The target is a DUF2383 domain-containing protein from Eubacteriales.

Target sequence: MEQNCNVALLNEIYQNSKMGIDAIDTVSKKVDDRQLKSDLTTQSEQYSQFASQARQELAQRGTAPIDNGPLSKASLWSSIQFNTLIDSTPSHIAEMMINGSTMGIVQMTKQVREHSDIDDPVRNMASRLIRQEQDNIERMKQYL

Starting binder sequence: MSLKELSNALAKIAQELFQFLIELGEEAIKNGDEEKKERVRKAIISLTDSAQAIQKLINEEAKQ

Predicted complex (target, then binder):
Amino acid sequence: MEQNCNVALLNEIYQNSKMGIDAIDTVSKKVDDRQLKSDLTTQSEQYSQFASQARQELAQRGTAPIDNGPLSKASLWSSIQFNTLIDSTPSHIAEMMINGSTMGIVQMTKQVREHSDIDDPVRNMASRLIRQEQDNIERMKQYL
Amino acid sequence: MSLKELSNALAKIAQELFQFLIELGEEAIKNGDEEKKERVRKAIISLTDSAQAIQKLINEEAKQ
């Protein structure tokens, strides 16, 4: 029970972080604005740090991270491709990033509250990711 | 076929369908065909919803 809850939350942190990296990889190809591209690069590096920390914590518990499923990756890619085909302005890209970060905050907050027996390191990692997503939203608001 | 093999095969098919729809959307935008653009948008949303729902079910089955 306790190991399953910690592993589940760590995999959520890993998967959400990897989804963020994938989203930025996809959307950055459409970004010409120098400042927005720099902000997205910084954001991707932060997600990489969370993914690495989650992987390390999973390894200490004897498990490998579970990557996002291929259907989820395909749907993320297609959503970004179509939305940026319609509108690739910095304002629209920022709006897309804000919506993604908001969904990540909601999902992670629910996961933390649903798991009562989370170890302190895992709970702290989830809380840091939530705060990072909040900061990312504020940074993206500059482009709206 | 294993659940993992099925998931990968479905993803490949979905990727090809998404690519086709993106290309149709590009042509519709280039030609100013707003009706086709809207139909493509709806198709992408439907495929996305299905892919996400199927992935969720696959993940649940993999836990067993």
């Amino acid at each position: 029970m306790e190991q399953n809850c910690n592993v589940a939350l760590l995999n959520e942190i890993y998967q959400n972080s990897k989804m963020g990296i994938d989203a930025i990889d996809t959307v950055s190809k459409k970004v010409d604005d120098r400042q927005l591209k720099s902000d997205l690069t910084t954001q991707s590096e932060q997600y990489s740090q969370f993914a690495s920390q989650a992987r390390q914590e999973l390894a200490q518990r004897g498990t490998a991270p579970i990557d996002n499923g291929p259907l989820s990756k395909a749907s993320l890619w297609s959503s970004i491709q179509f939305n940026t085909l319609i509108d690739s302005t910095p304002s629209h890209i920022a709006e897309m990033m804000i919506n993604g970060s908001t969904m990540g905050i909601v999902q992670m907050t629910k996961q933390v509250r649903e798991h009562s027996d989370i170890d302190d390191p895992v709970r702290n990692m989830a809380s840091r990711l939530i705060r990072q997503e909040q900061d990312n939203i504020e940074r993206m608001k500059q482009y709206l | 076929m294993s659940l993992k093999e099925l998931s990968n095969a479905l993803a490949k098919i979905a990727q090809e369908l998404f690519q086709f729809l993106i290309e149709l959307g590009e042509e519709a935008i280039k030609n100013g065909d707003e009706e086709k653009k809207e139909r493509v948008r709806k198709a992408i949303i439907s495929l996305t919803d299905s892919a996400q729902a199927i992935q969720k079910l696959i993940n649940e089955e993999a836990k067993q």

All structures and binding effects here are model predictions, and experiments might show something different.

## Candidate 1: position 40

Does the binder mutation V40→I damage binding to the target?

Prediction: It doesn't; binding is about the same. Valine and isoleucine both rest against the target's F82 from the binder's second helix, and the extra carbon reaches nothing new. The starting design stays.

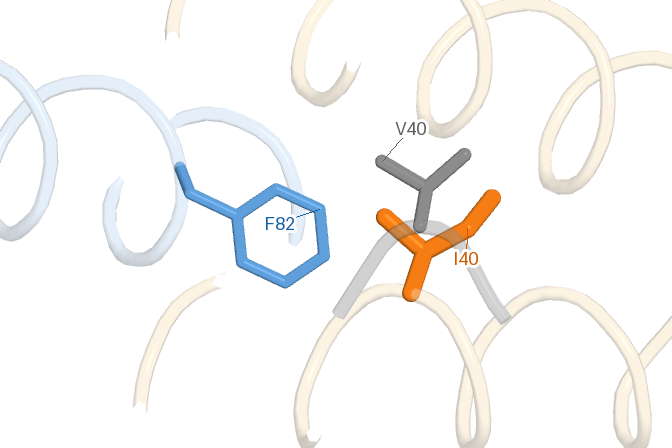
V40→I beside the target's F82, with the old side chain gray, the new one orange and the target's residues blue. Dashes in these pictures mark polar contacts in a single prediction; a bond that most other predictions lack is treated as absent in the text.

## Candidate 2: position 41

Is the R41→K variant worse at binding than the best design so far?

Prediction: No, it is equivalent. Both residues lie against the target's F82, probably using the hydrocarbon stretch these long, positive side chains share. R41 is kept.

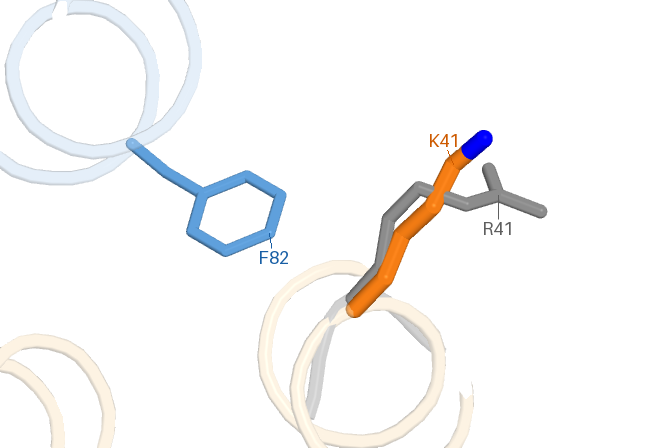
R41→K and the target's F82.

## Candidate 3: positions 8, 22 and 51

How does a variant with N8→E, I22→L and A51→L stack up against the best design so far?

Prediction: Ahead of it. On the binder's first helix, E8 settles against the target's P70, which N8 only grazed, and L22 adds the target's W77 to the Q81 and F82 that I22 touched. On the second helix, L51 offers the target's L71 more nonpolar surface than alanine did.

The binder's T48 also gains a hydrogen bond to the target's S78, while its A11 loses the target's L71 and its F18 loses A74 and S75. Fuller hydrophobic packing may explain the gain, though no mutation can be credited alone. All three are carried forward.

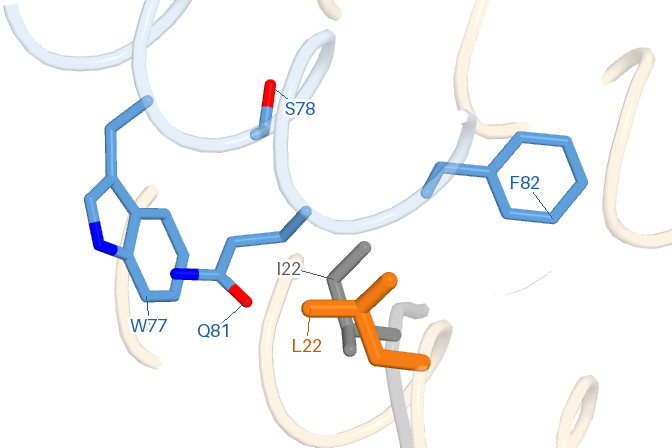
I22→L with the target's W77, S78, Q81 and F82.

## Candidate 4: positions 7, 55 and 63

If we introduce S7→K, Q55→E and K63→A, should we expect the binder to improve?

Prediction: No, expect a large decline. Binder residue 7 shifts from the target's L71 to P70. E55 keeps glutamine's contacts with the target's G69 and L71 and adds hydrogen bonds to S72. Residue 63 has no lasting target contact either way.

The binder's T48 loses its bond to the target's S78 and its I54 leaves L71, although its F18 regains A74 and S75 and its V40 meets F82. The binder may be sitting less favorably, but the cause cannot be assigned from this candidate. None of these mutations is kept.

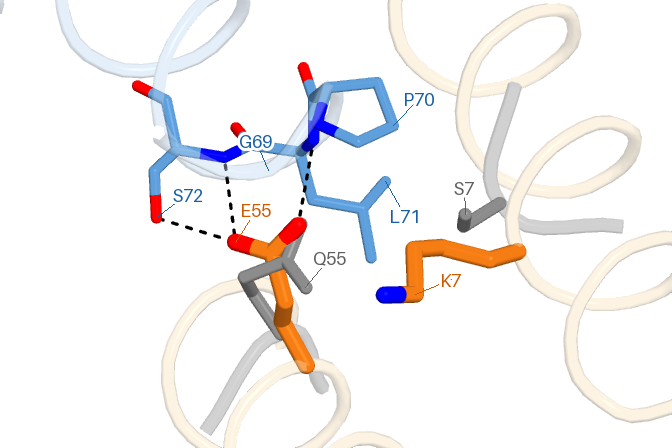
Q55→E and S7→K near the target's G69, P70, L71 and S72.

## Candidate 5: positions 29, 41 and 44

Following I29→E, R41→L and I44→Y, how does the binder compare with the best design so far?

Prediction: It binds less well. I29 touched the target's L85, a contact that the charged E29 gives up. L41 and Y44 still meet the target's F82, and the tyrosine also reaches S78. Lost hydrophobic contact at L85 is a plausible cause, though the other mutations may contribute. The set is dropped.

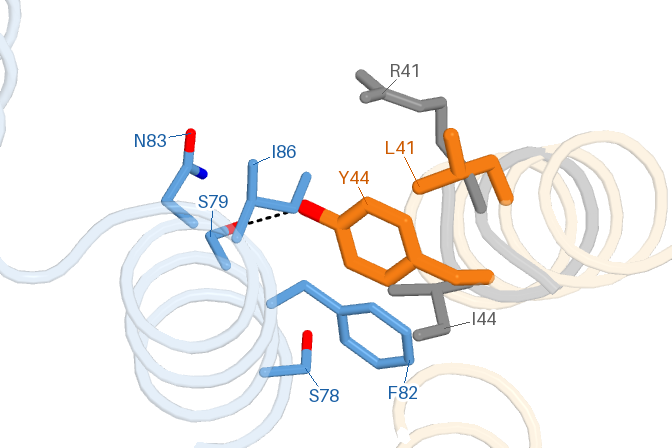
I44→Y and R41→L with the target's S78, S79, F82, N83 and I86.

## Candidate 6: positions 4, 22 and 55

Does a variant with K4→D, L22→F and Q55→E outperform the best design so far?

Prediction: No, it falls far short. The variant cannot be placed reliably on the target, so its contacts are unknown. The binder's K4 had no lasting contact, whereas its L22 and Q55 both sat in the interface. Phenylalanine might crowd the target's W77, Q81 and F82, but that is conjecture. The design from candidate 3 stays.

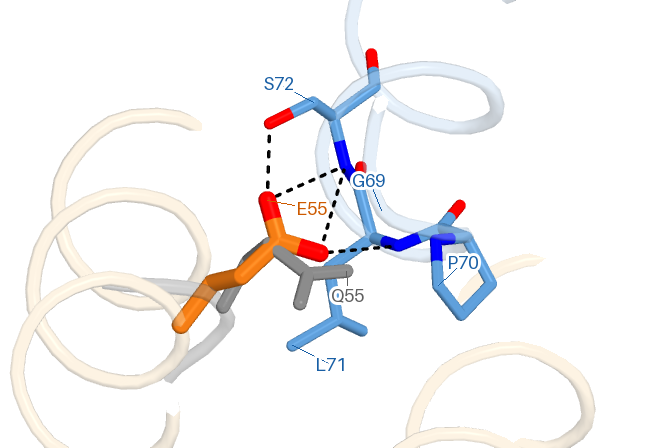
Q55→E near the target's G69, P70, L71 and S72.

## Candidate 7: position 55

Does Q55→E on its own damage binding?

Prediction: It does; binding suffers. As in candidate 4, E55 keeps the hydrogen bond to the backbone of the target's L71 and adds bonds to S72. Again the binder's F18 gains the target's A74 and S75, while the T48 bond to the target's S78 and the I54 contact with L71 disappear.

The new bonds apparently do not repay those losses, or the cost of drawing a charge out of water. The steeper declines in candidates 4 and 6 suggest that their other mutations added harm. Q55 is kept.

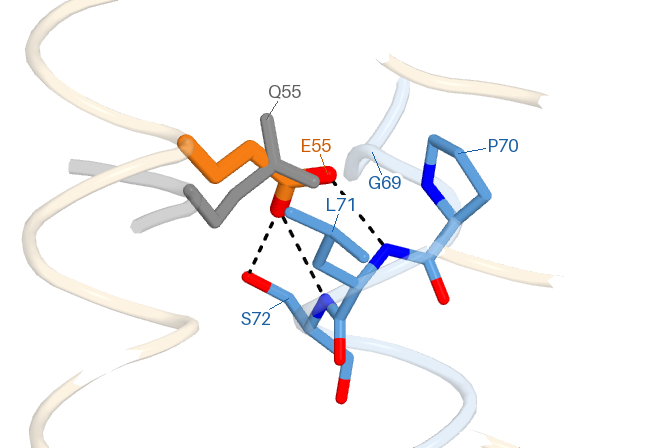
Q55→E with the target's G69, P70, L71 and S72.

## Candidate 8: position 55

Is the Q55→M variant worse at binding than the best design so far?

Prediction: Yes, much worse. No dependable bound arrangement emerges. Methionine is close to glutamine in size but lacks its amide, so it is poorly equipped to bond to the backbone of the target's L71. Together with the glutamate result, this suggests the site prefers a neutral polar group. Q55 stays.

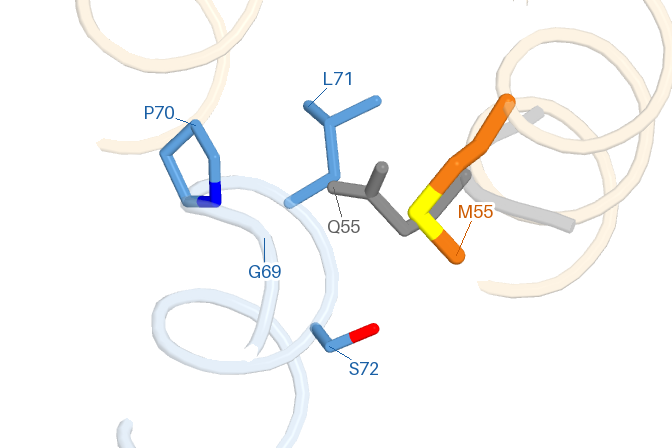
Q55→M beside the target's G69, P70, L71 and S72.

## Candidate 9: positions 7, 11 and 41

How does a variant with S7→R, A11→G and R41→Y stack up against the best design so far?

Prediction: Far behind it. The binder's S7, A11 and R41 touched the target's L71, P70 and F82 respectively, and the variant's placement is too uncertain to show what replaces these contacts. Arginine adds bulk and charge, and glycine removes a methyl group and tends to loosen helices. Their effects cannot be separated from the tyrosine's, and all three are discarded.

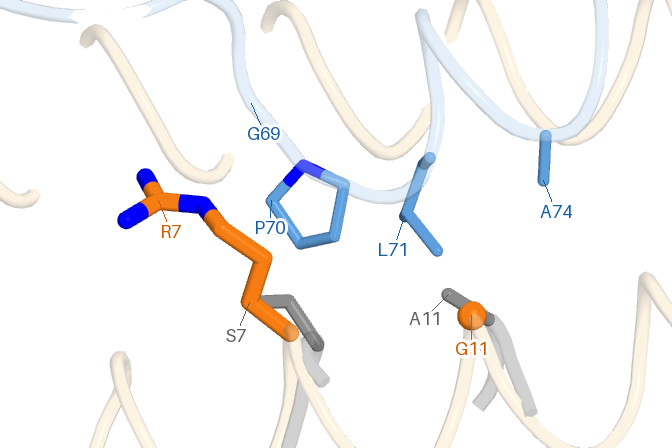
A11→G and S7→R, with the variant laid onto the earlier design's pose, near the target's G69, P70, L71 and A74.

## Candidate 10: position 11

If we introduce A11→M, should we expect the binder to improve?

Prediction: No, expect a steep decline. The binder's A11 sits against the target's P70, and with methionine there the complex has no trustworthy arrangement. The space probably cannot take a long side chain. A11 is kept.

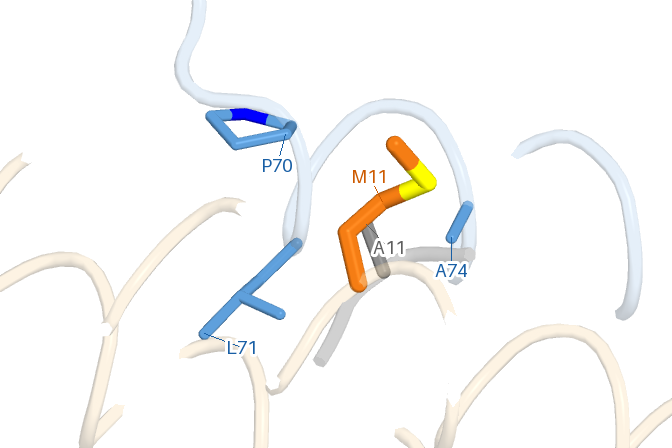
A11→M near the target's P70, L71 and A74.

## Candidate 11: position 11

Following A11→I, how does the binder compare with the best design so far?

Prediction: It binds much less well. Yet I11 touches the target's L71 as well as P70, the binder's F18 gains the target's A74 and S75, and its I29 gains I86. The T48 hydrogen bond to the target's S78 is lost. These contacts alone do not explain so large a drop, though a branched side chain may strain a close fit. Alanine stays.

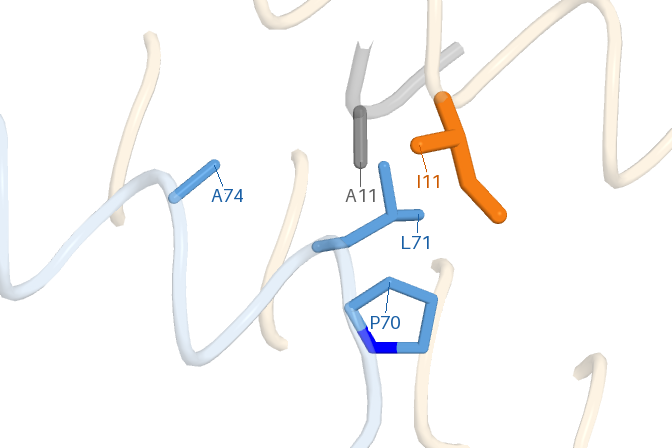
A11→I with the target's P70, L71 and A74.

## Candidate 12: position 22

Does the L22→R variant outperform the best design so far?

Prediction: No, it underperforms by a wide margin. The binder's L22 nestled among the target's W77, Q81 and F82, and the arginine variant has no reliable position on the target. A long, charged side chain likely suits this largely aromatic patch poorly. L22 is kept.

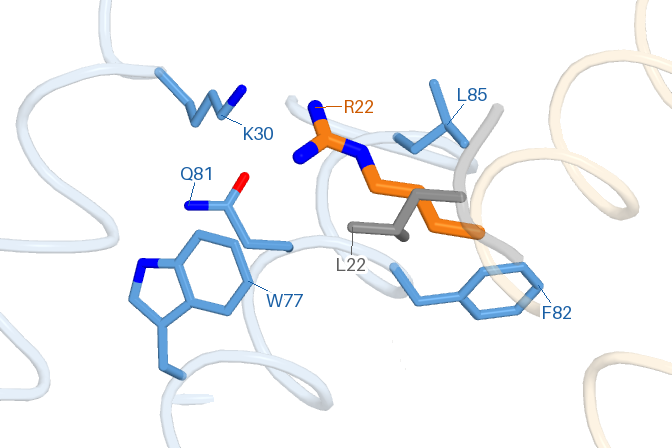
L22→R with the target's K30, W77, Q81, F82 and L85.

## Candidate 13: position 37

Does K37→L damage binding?

Prediction: It doesn't; binding improves. K37, on the binder's second helix, made no lasting target contact, whereas leucine lies against the target's F82 and I86. The binder's Q52 also comes to touch the target's S75. Leucine probably helps by covering hydrophobic surface that lysine left unused. This becomes the best design so far.

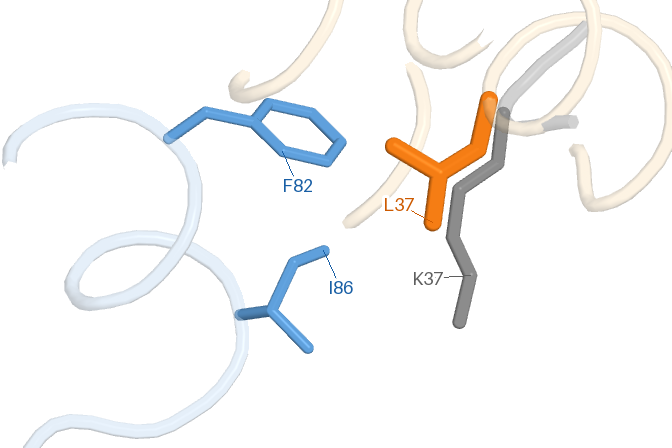
K37→L beside the target's F82 and I86.

## Candidate 14: positions 11, 26 and 58

Is a variant with A11→N, E26→Q and I58→L worse at binding than the best design so far?

Prediction: Yes, far worse. Beforehand, the binder's A11 touched the target's P70, its E26 touched L85 and its I58 only brushed L71. The variant cannot be positioned with any certainty. Asparagine is a suspect, given how other larger residues fared at position 11, but it is not tested alone. None is kept.

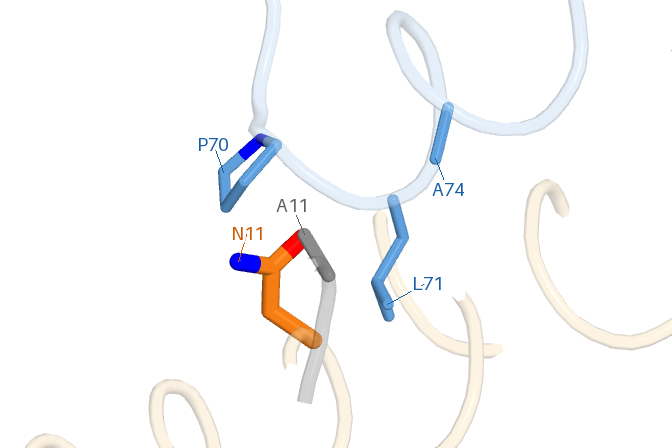
A11→N near the target's P70, L71 and A74.

## Candidate 15: position 7

How does the S7→K variant stack up against the best design so far?

Prediction: A long way behind it. The binder's S7 only skims the target's P70 and L71, yet lysine leaves the bound arrangement unresolved. Candidates 4 and 9 also put long, positive residues here, so this spot seems intolerant of their bulk, their charge or both. S7 stays.

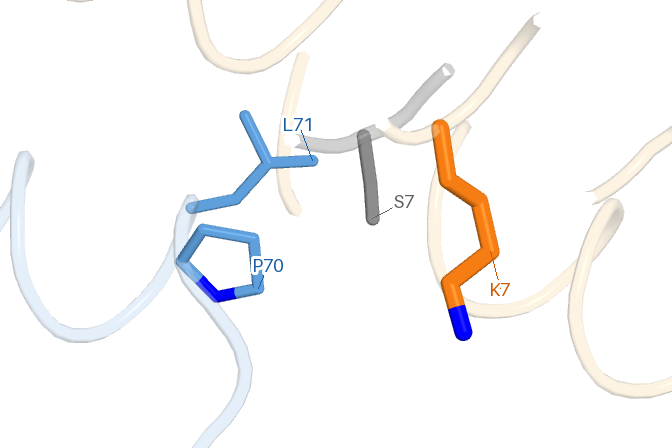
S7→K beside the target's P70 and L71.

## Candidate 16: position 48

If we introduce T48→Q, should we expect the binder to improve?

Prediction: Yes, improvement is expected. The binder's T48 touched the target's S75 and hydrogen-bonded to its backbone and to S78. Q48 keeps a bond to S78 and reaches the target's S79, while the binder's Q52 now bonds to S75. Long, neutral amides appear to match this serine-rich stretch well. The mutation is kept.

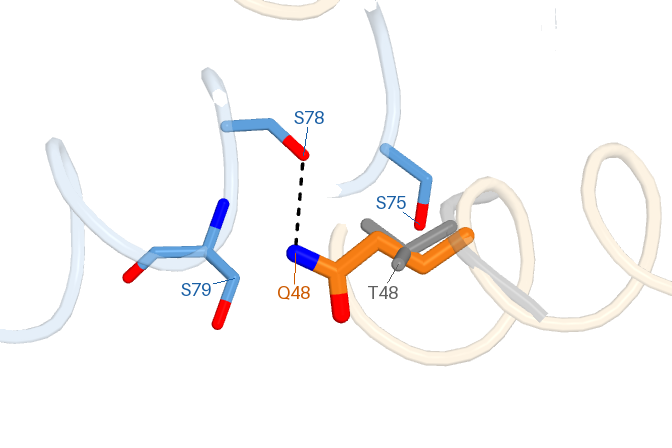
T48→Q with the target's S75, S78 and S79.

## What the predictions favor

The best design overall is candidate 16, carrying N8→E, I22→L, K37→L, T48→Q and A51→L. It is predicted to bind far better than the starting design, with a confidently modelled interface.

Final binder sequence: MSLKELSEALAKIAQELFQFLLELGEEAIKNGDEEKLERVRKAIISLQDSLQAIQKLINEEAKQ

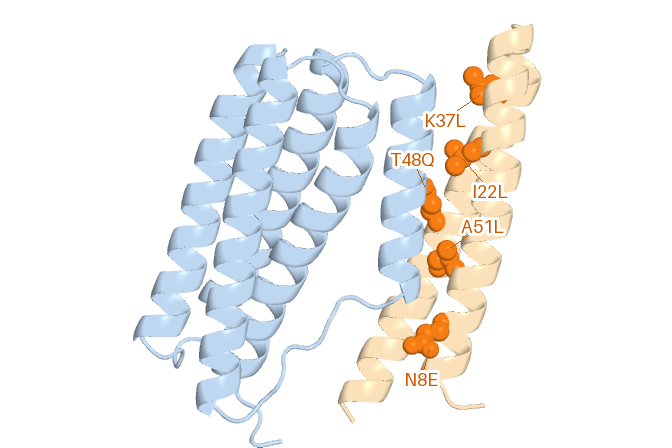
The final complex, with the target pale blue, the binder pale orange and the side chains that differ from the start as orange spheres.

Around the target's P70 and L71, the predictions favor hydrophobic packing from the binder's L10, L51 and I54, with small residues at 7 and 11. They also favor glutamine at binder position 55, bonded to the backbone of the target's L71.

Along the target's S75, S78 and S79, they favor neutral hydrogen-bonding side chains, the binder's Q48 and Q52, with its F18 alongside.

Over the target's W77, F82, L85 and I86, they favor aliphatic cover from the binder's L22, I29, L37 and I44, flanked by its E26 and R41. Isoleucine at 40 or lysine at 41 makes little predicted difference.

In the binder, the predictions argue against lysine at 7, larger residues at 11, arginine at 22, and glutamate or methionine at 55, even where the substitution adds contacts.